Target, a thioredoxin-like fold domain-containing protein from Arcobacter arenosus: MGKIVFLIFMLSSFLISSEIKELKTFDDIKEDKKNFLMFSTDYCPWCAKQKRVLEEIDIIRDDLYMFYVNDSSDIFKKLLKKYSFSIKYFPTSYVIEKSDGELIILYEFQGYQKKENILKVLNDEDSF

Starting nanobody (VHH): QVQLQESGGGLVQAGGSLRLSCAASGRTDGIDAMGWFRQAPGKEREFVTAINWSSGSTNYADSVKGRFTISRDNAKNTAYLQMNSLKPEDTAVYYCAGIEFREEPPPWMRYYWGQGTQVTVSS

Here is the predicted structure of the unmutated complex.
Amino acid sequence: MGKIVFLIFMLSSFLISSEIKELKTFDDIKEDKKNFLMFSTDYCPWCAKQKRVLEEIDIIRDDLYMFYVNDSSDIFKKLLKKYSFSIKYFPTSYVIEKSDGELIILYEFQGYQKKENILKVLNDEDSF
Amino acid sequence: QVQLQESGGGLVQAGGSLRLSCAASGRTDGIDAMGWFRQAPGKEREFVTAINWSSGSTNYADSVKGRFTISRDNAKNTAYLQMNSLKPEDTAVYYCAGIEFREEPPPWMRYYWGQGTQVTVSS
């Protein structure tokens, strides 16, 4: 029943202007702060909704760089070849650290996450 | 590991009809809906239609309503797209999509894409 409504939401989605940038290269991932990567796919309403949540979080804190990584991109393929990202469904997000040119996966969020849950994880010293 | 194979594309004159098929194989028990998207040269891929696999409920893009009909045969794991009253602007590569999704928190989705089949409508 609600699954048809879900598909209708895809049709009503328009191009959403966003300040969260697409990850283009490995060098975009910086070492001076943690990085938040949202792995996404095209035509994904939950990815669009997640992106808006991340934009809200980015406004209220400056301790992370935030990116989305589209599954059609070269950088998506390169990351999955080298690192242990387990991307089966979208969105899937990670908090990562880059140290000495290598990535460390610190936390995994499966599926769309409400702002409150992301902030709870980011604020909790035991998460990392 | 769902595999989708489209068939039925080709060249047709404006006003004509085509019927596309999409056969799903492999692990298909996770597919909640099947649908069609299309991509014309120089344009972004756009939604055409979808059918909920269990209920048979359908949805259509405004540009194809009344001309296109999606149906399914659950026993054959196959979706069909009947395209009538074709126009030159319907020219595109048509992609079948299997759609897996979860609505309960945390919600997510996944597409399984076919390879695409060319539809060309001449004026």
């Amino acid at each position: 029943m609600g699954k048809i409504v879900f598909l209708i939401f895809m049709l009503s989605s328009f191009l959403i202007s966003s300040e969260i940038k697409e990850l283009k290269t490995f060098d975009d991932i910086k070492e001076d702060k943690k990085n938040f990567l949202m792995f996404s796919t095209d035509y994904c309403p939950w990815c669009a909704k997640q992106k808006r949540v991340l934009e809200e979080i980015d406004i209220i804190r400056d301790d992370l760089y935030m990116f989305y990584v589209n599954d059609s991109s070269d950088i998506f393929k390169k990351l999955l070849k080298k690192y242990s990202f387990s991307i089966k469904y979208f969105p899937t997000s990670y908090v990562i650290e880059k140290s000495d040119g290598e990535l460390i996966i610190l936390y995994e969020f499966q599926g769309y996450q409400k702002k409150e849950n992301i902030l709870k994880v980011l604020n909790d010293e035991d998460s990392f | 590991q769902v595999q989708l194979q489209e068939s039925g594309g080709g060249l047709v004159q404006a006003g004509g009809s085509l019927r596309l098929s999409c056969a799903a194989s492999g692990r298909t028990d996770g597919i909640d809906a099947m649908g069609w998207f299309r991509q014309a040269p120089g344009k972004e891929r756009e939604f055409v239609t979808a059918i909920n696999w269990s209920s048979g409920s359908t949805n259509y893009a405004d540009s194809v309503k009344g001309r296109f009909t999606i149906s399914r045969d659950n026993a054959k794991n196959t979706a069909y797209l009947q395209m009538n009253s074709l126009k030159p602007e319907d020219t595109a590569v048509y992609y079948c999509a299997g759609i897996e999704f979860r609505e309960e928190p945390p919600p997510w989705m996944r597409y399984y894409w076919g390879q695409g089949t060319q539809v060309t409508v001449s004026s």

The site comprised the target's T41–C44 loop, the helical P45 and W46, the K88–P91 loop and the Q110–Q113 segment, along with E22, D71 and S72. Both chains are numbered sequentially, without an antibody scheme. All structures and binding outcomes here were computed, and none came from an assay.

In the starting model, the binder's CDR3 lay across this surface. Its P106 rested on target Q110 and G111, and its P107 on target W46 and Y112. Binder E100, W108 and R110 gathered around target Y89, while binder M109 met target C44. Binder Y111 and the framework residues F37, R45 and W113 surrounded target Y43. Each variant was compared with the parent sequence, meaning the best design up to that point.

F101I with M109E ranked worse. Binder E109 kept methionine's contact with target C44 and its backbone hydrogen bond to target F90, and also reached target W46, which binder I101 only grazed. The pose shifted: binder R45, Y111 and W113 left target Y43, binder F47 moved onto it, and R45 paired with target D71. A carboxylate may be poorly suited to these largely nonpolar neighbours, but the two replacements were not separated.

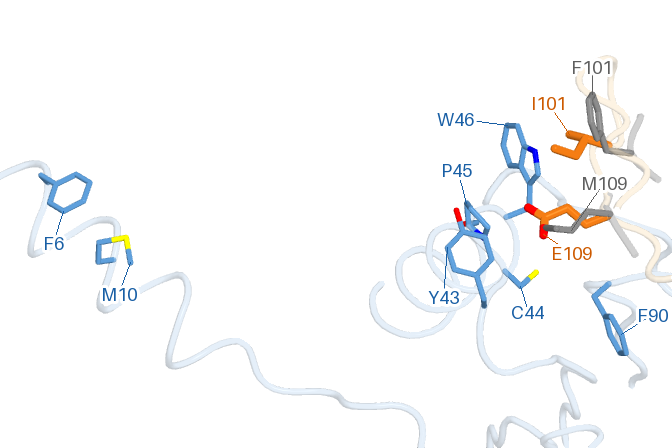
M109E and F101I near target C44, W46 and F90, with old side chains in gray, new ones in orange and target residues in blue. The close-ups each come from a single predicted structure, whose polar contacts are dashed; the text counts only contacts that most of the models share.

R110P was strongly disfavored by the calculation. The binder's arginine had lain against target Y89 and hydrogen-bonded to the backbone of target K88; with proline, no reliable pose emerged. Proline lacks both the reach and the donor groups of arginine, and it may also have constrained the loop.

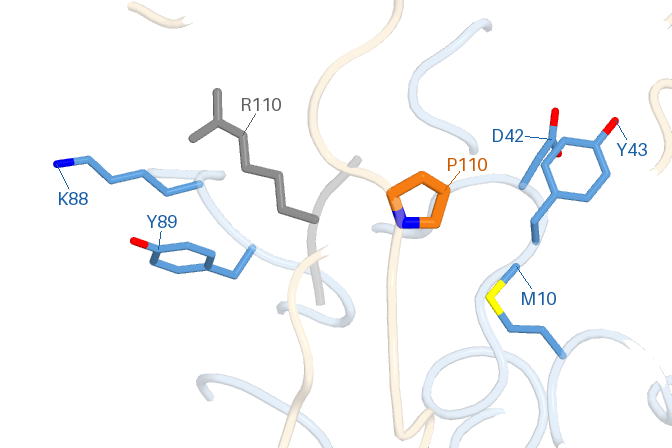
R110P near target K88 and Y89, with the variant superimposed on the earlier pose.

Y111L reduced predicted binding. Tyrosine had rested on target Y43 and hydrogen-bonded to its backbone, whereas leucine only brushed target T41 and D42. The pose moved, and binder W108 lost contact with target G111. This polar stretch of the target probably suits a side chain that can donate a hydrogen bond, which leucine cannot.

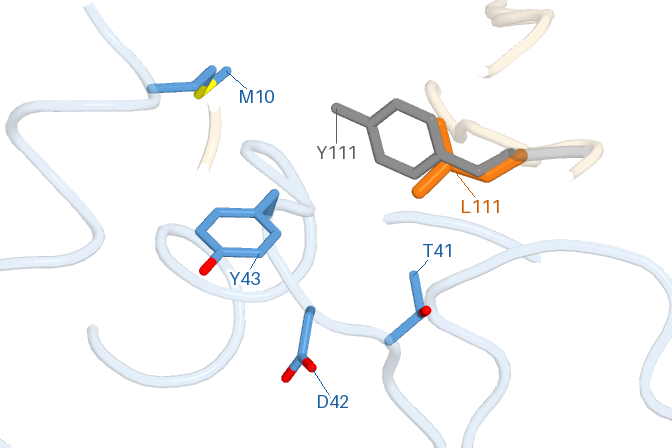
Y111L beside target T41, D42 and Y43.

P107Q ranked better and became the parent sequence. Like proline, glutamine sat against target W46 and Y112 and made a backbone hydrogen bond with Y112. A shift in pose brought binder Y111 onto target T41 and took binder R45 and W113 off target Y43. With the local contacts unchanged, the source of the predicted gain was unclear.

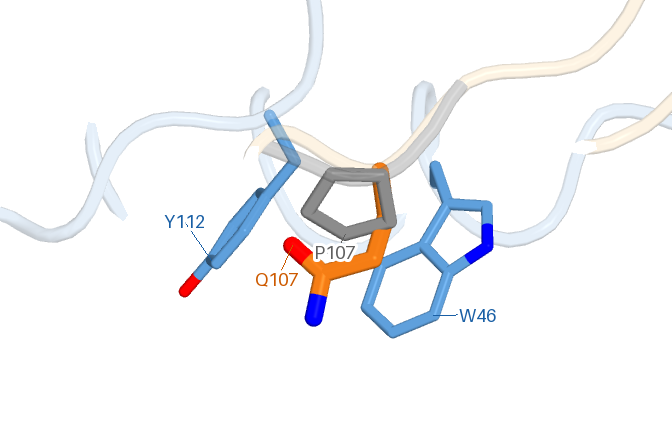
P107Q beside target W46 and Y112.

Q107K together with M109R gave a predicted loss. The binder adopted a different pose, in which K107 left target W46 and Y112 for hydrogen bonds with target Q110 and Q113. Binder R109 left target C44 and F90 for a salt bridge and a backbone hydrogen bond with target E108. These new polar contacts apparently did not make up for the original ones, though neither replacement could be singled out.

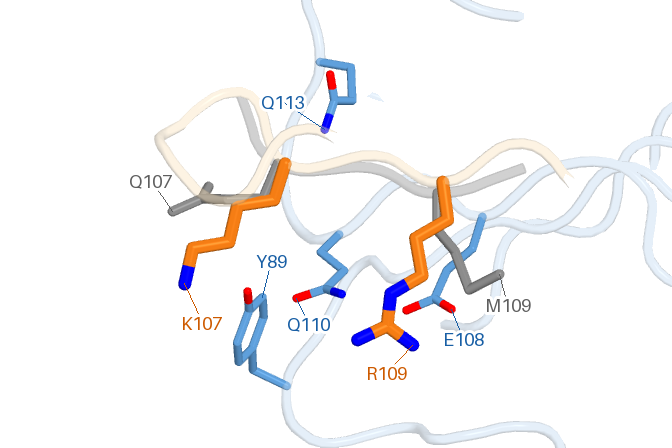
M109R and Q107K with target Y89, E108, Q110 and Q113, the old binder superimposed on the new pose.

Y111K was predicted to be beneficial and joined P107Q in the parent sequence. Tyrosine had leaned on target T41 and bonded to the backbone of target Y43; lysine hydrogen-bonded to T41 and to the backbone of target D42. Binder A50 and I99 now contacted Y43, although binder E44 came close to the like-charged target E22. A long, flexible, positively charged donor plausibly fits this acidic loop better than an aromatic ring does.

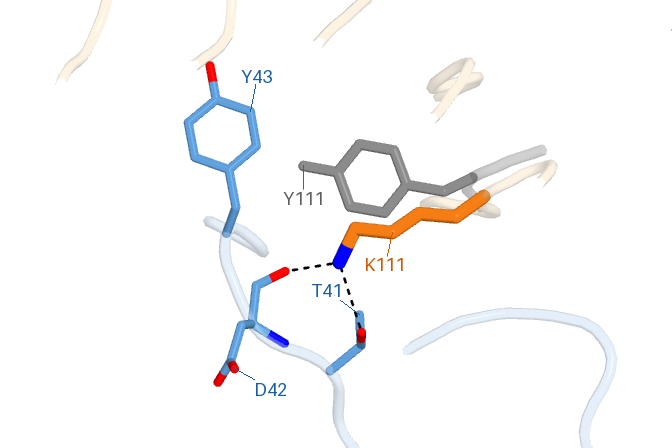
Y111K beside target T41, D42 and Y43.

Q107L combined with K111Y ranked far worse. Leucine preserved glutamine's contacts with target W46 and Y112, while tyrosine resumed its earlier contacts with target T41 and Y43 in place of lysine's hydrogen bonds. In the shifted pose, binder A50 and I99 came off Y43, and binder E44 moved from target E22 toward the equally acidic target D42. Undoing the favored lysine probably contributed, and leucine's share was unknown.

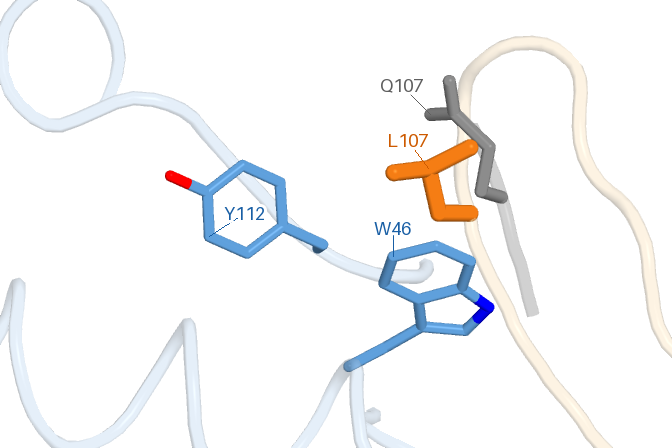
Q107L beside target W46 and Y112, with the old binder superimposed on the new pose.

For P106L with R110D, predicted binding was greatly reduced. Binder P106 had rested on target Q110 and G111, and binder R110 on target Y89, but the variant could not be placed with confidence. Aspartate shortens the side chain and reverses its charge near target K88, while leucine removes proline's backbone constraint. Either could have unsettled the loop.

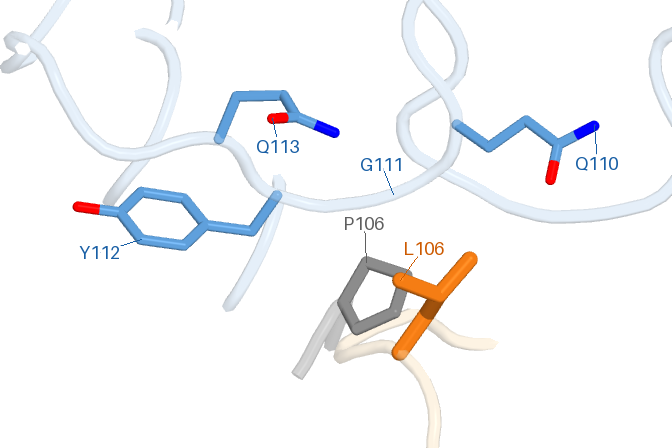
P106L beside target Q110, G111, Y112 and Q113.

The calculation strongly disfavored N59F with M109R. In the parent sequence, N59 in the binder's CDR2 touched and hydrogen-bonded to target Y43, and binder M109 lay against target T41 and C44 with its backbone bonded to target F90. The variant had no dependable pose. Phenylalanine cannot supply asparagine's hydrogen bond, and a charge at binder position 109 again accompanied a predicted loss, but their effects could not be told apart.

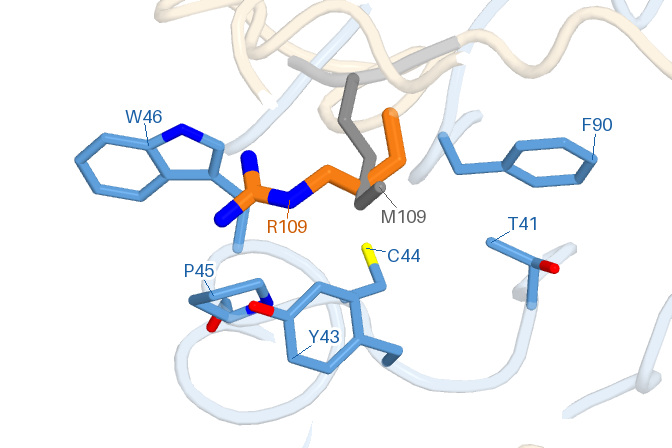
M109R near target T41, C44 and F90, with the variant superimposed on the earlier pose.

E103P plus Q107D produced a large predicted loss. Binder E103 had only skimmed target W46, whereas binder Q107 had engaged both W46 and target Y112; after the change, the pose was too uncertain to read. A short carboxylate may fit poorly against these aromatic rings, or the added proline may have distorted CDR3.

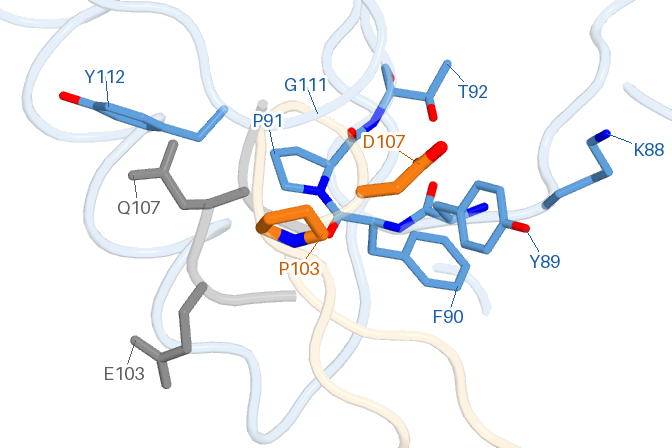
Q107D and E103P near target Y89, F90, G111 and Y112, with the variant superimposed on the earlier pose.

P106G with Q107P ranked far worse. No convincing pose remained to replace the contacts of binder P106 with target Q110 and G111, or of binder Q107 with target W46 and Y112. Proline at 107 had been compatible with the starting pose, which casts some suspicion on the flexible glycine. The pair, however, also gave up the favored glutamine.

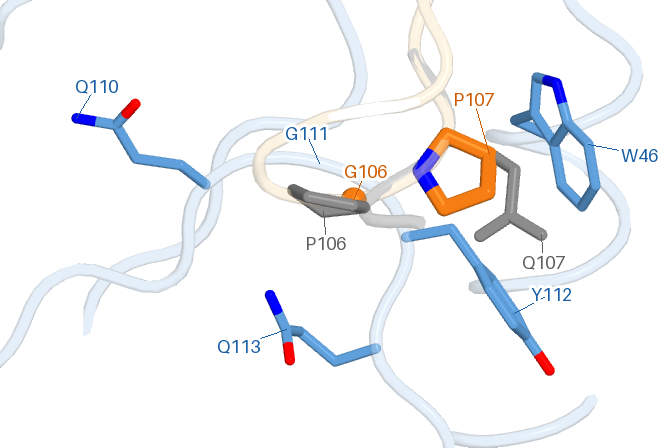
Q107P and P106G near target W46, Q110, G111 and Y112.

Q107I with R110Y was predicted to be strongly deleterious. The binder could not be reliably positioned, so nothing showed whether isoleucine could take glutamine's place on target W46 and Y112, or tyrosine take arginine's on target Y89. Branching close to the backbone at 107 and loss of the flexible cation at 110 were both possible causes.

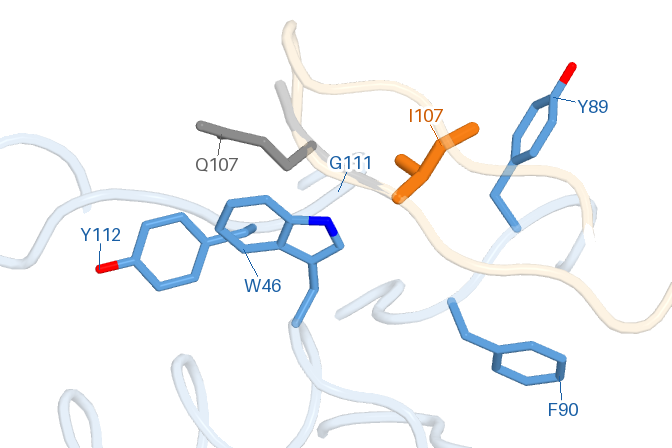
Q107I near target W46, Y89 and Y112.

N59Y paired with R102Y reduced predicted binding. Binder Y59 still touched target Y43 but lacked asparagine's hydrogen bond to it. At binder position 102, tyrosine made the same marginal contact with target W46 as arginine had. The missing hydrogen bond was the most visible explanation, although neither replacement was tested alone.

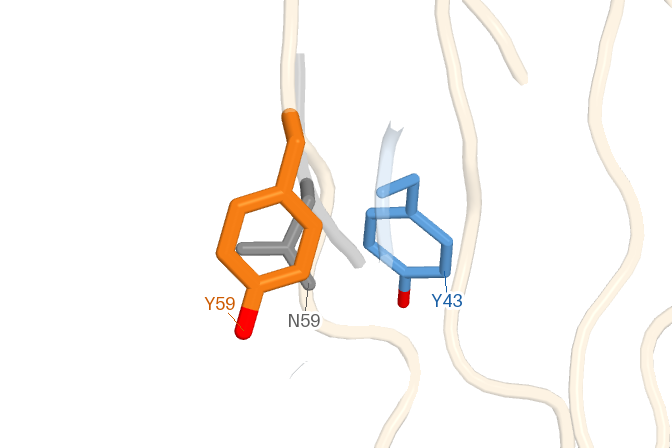
N59Y beside target Y43.

A large predicted loss followed Q107N with R110F. Binder Q107 had contacted target W46 and Y112, and binder R110 target Y89, but the variant yielded no trustworthy pose. Asparagine keeps the amide with less reach, and phenylalanine offers a ring without charge or donors. The result fitted a need for arginine at 110 without isolating it.

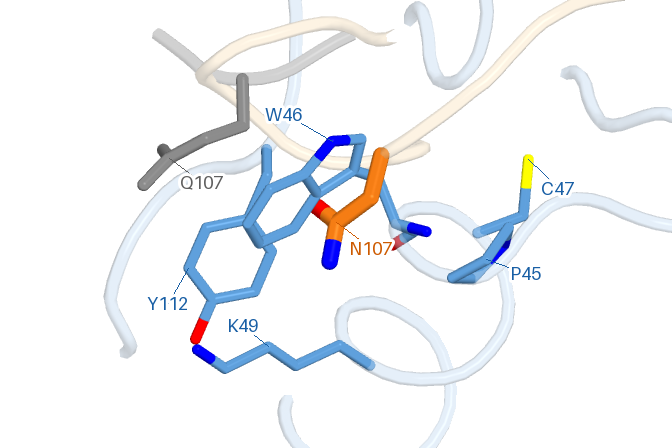
Q107N near target P45, W46 and Y112, with the variant superimposed on the earlier pose.

P106V ranked worse. Valine kept the contact with target G111 but lost the one proline had made with target Q110. Since valine is similar in size and also nonpolar, proline's ring shape and its hold on the binder's backbone were probably what mattered.

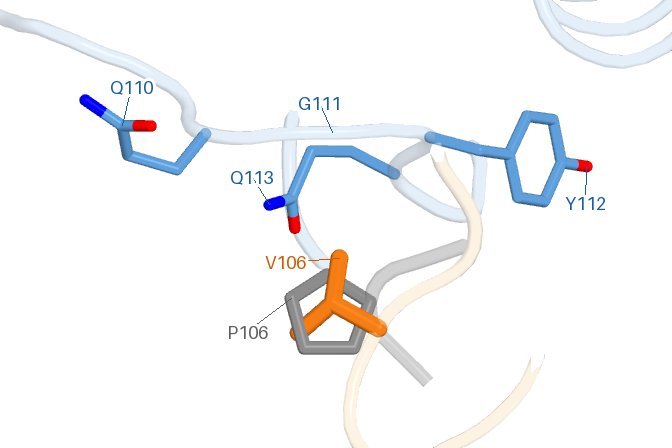
P106V beside target Q110 and G111.

N52E with F101I improved predicted binding, and both were carried into the parent sequence. Binder position 52 had no lasting target contact before or after, and binder I101 only brushed target W46, where phenylalanine had made no stable contact. Elsewhere, binder R45 and K111 gained salt bridges with target D42, so the effect may have been indirect. F101I had earlier appeared in a disfavored pair with M109E, and neither N52E nor F101I could be credited alone.

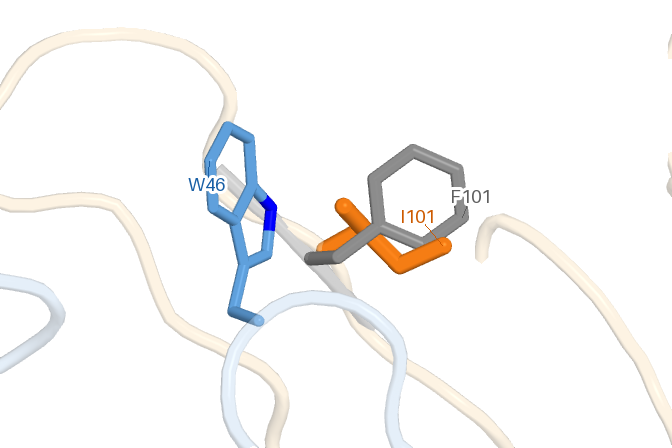
F101I near target W46.

Q107F was disfavored by the calculation. Phenylalanine retained glutamine's contacts with target W46 and Y112, including the backbone hydrogen bond. Binder R102 gained a hydrogen bond to W46 through its backbone, but binder R45 lost its salt bridge with target D42. That loss may have outweighed any benefit from setting a ring against the target's aromatic side chains.

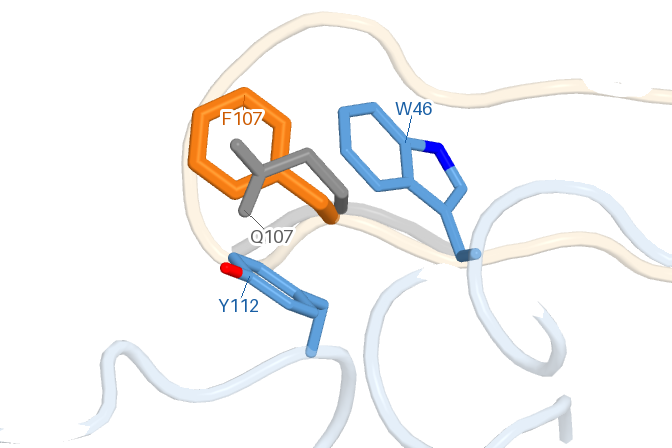
Q107F beside target W46 and Y112, with the old binder superimposed on the new pose.

The best design overall carried N52E, F101I, P107Q and Y111K. It ranked far better than the starting nanobody, and its interface was predicted with confidence.

Final sequence: QVQLQESGGGLVQAGGSLRLSCAASGRTDGIDAMGWFRQAPGKEREFVTAIEWSSGSTNYADSVKGRFTISRDNAKNTAYLQMNSLKPEDTAVYYCAGIEIREEPPQWMRKYWGQGTQVTVSS

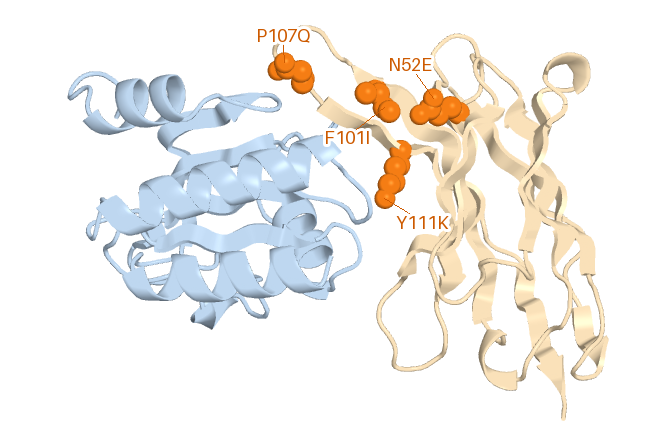
The whole final complex, with the target in pale blue, the binder in pale orange and side chains that differ from the start as orange spheres.

The predictions favored a binder whose CDR3 positions 106–111 carried the interface, with backbone hydrogen bonds from 107 to target Y112 and from 109 to target F90. They favored proline at 106 against target Q110 and G111, and glutamine over proline or phenylalanine at 107 against target W46 and Y112. The best design also kept W108, which was never varied, on target Y89, the uncharged M109 on target C44, and the long donor R110 at the backbone of target K88. At 111, lysine was favored for its predicted bonds to target T41 and D42.

Outside CDR3, the favored model enclosed target Y43 with binder F37, F47 and A50 and a hydrogen bond from binder N59. Binder R45 paired with target D42 and D71, while binder E44 remained near the like-charged target E22. The calculations argued against replacing binder P106 or R110, and against leucine or tyrosine in place of K111. Charged residues at binder position 109 and aromatic ones at 59 were also disfavored, though only ever alongside other replacements.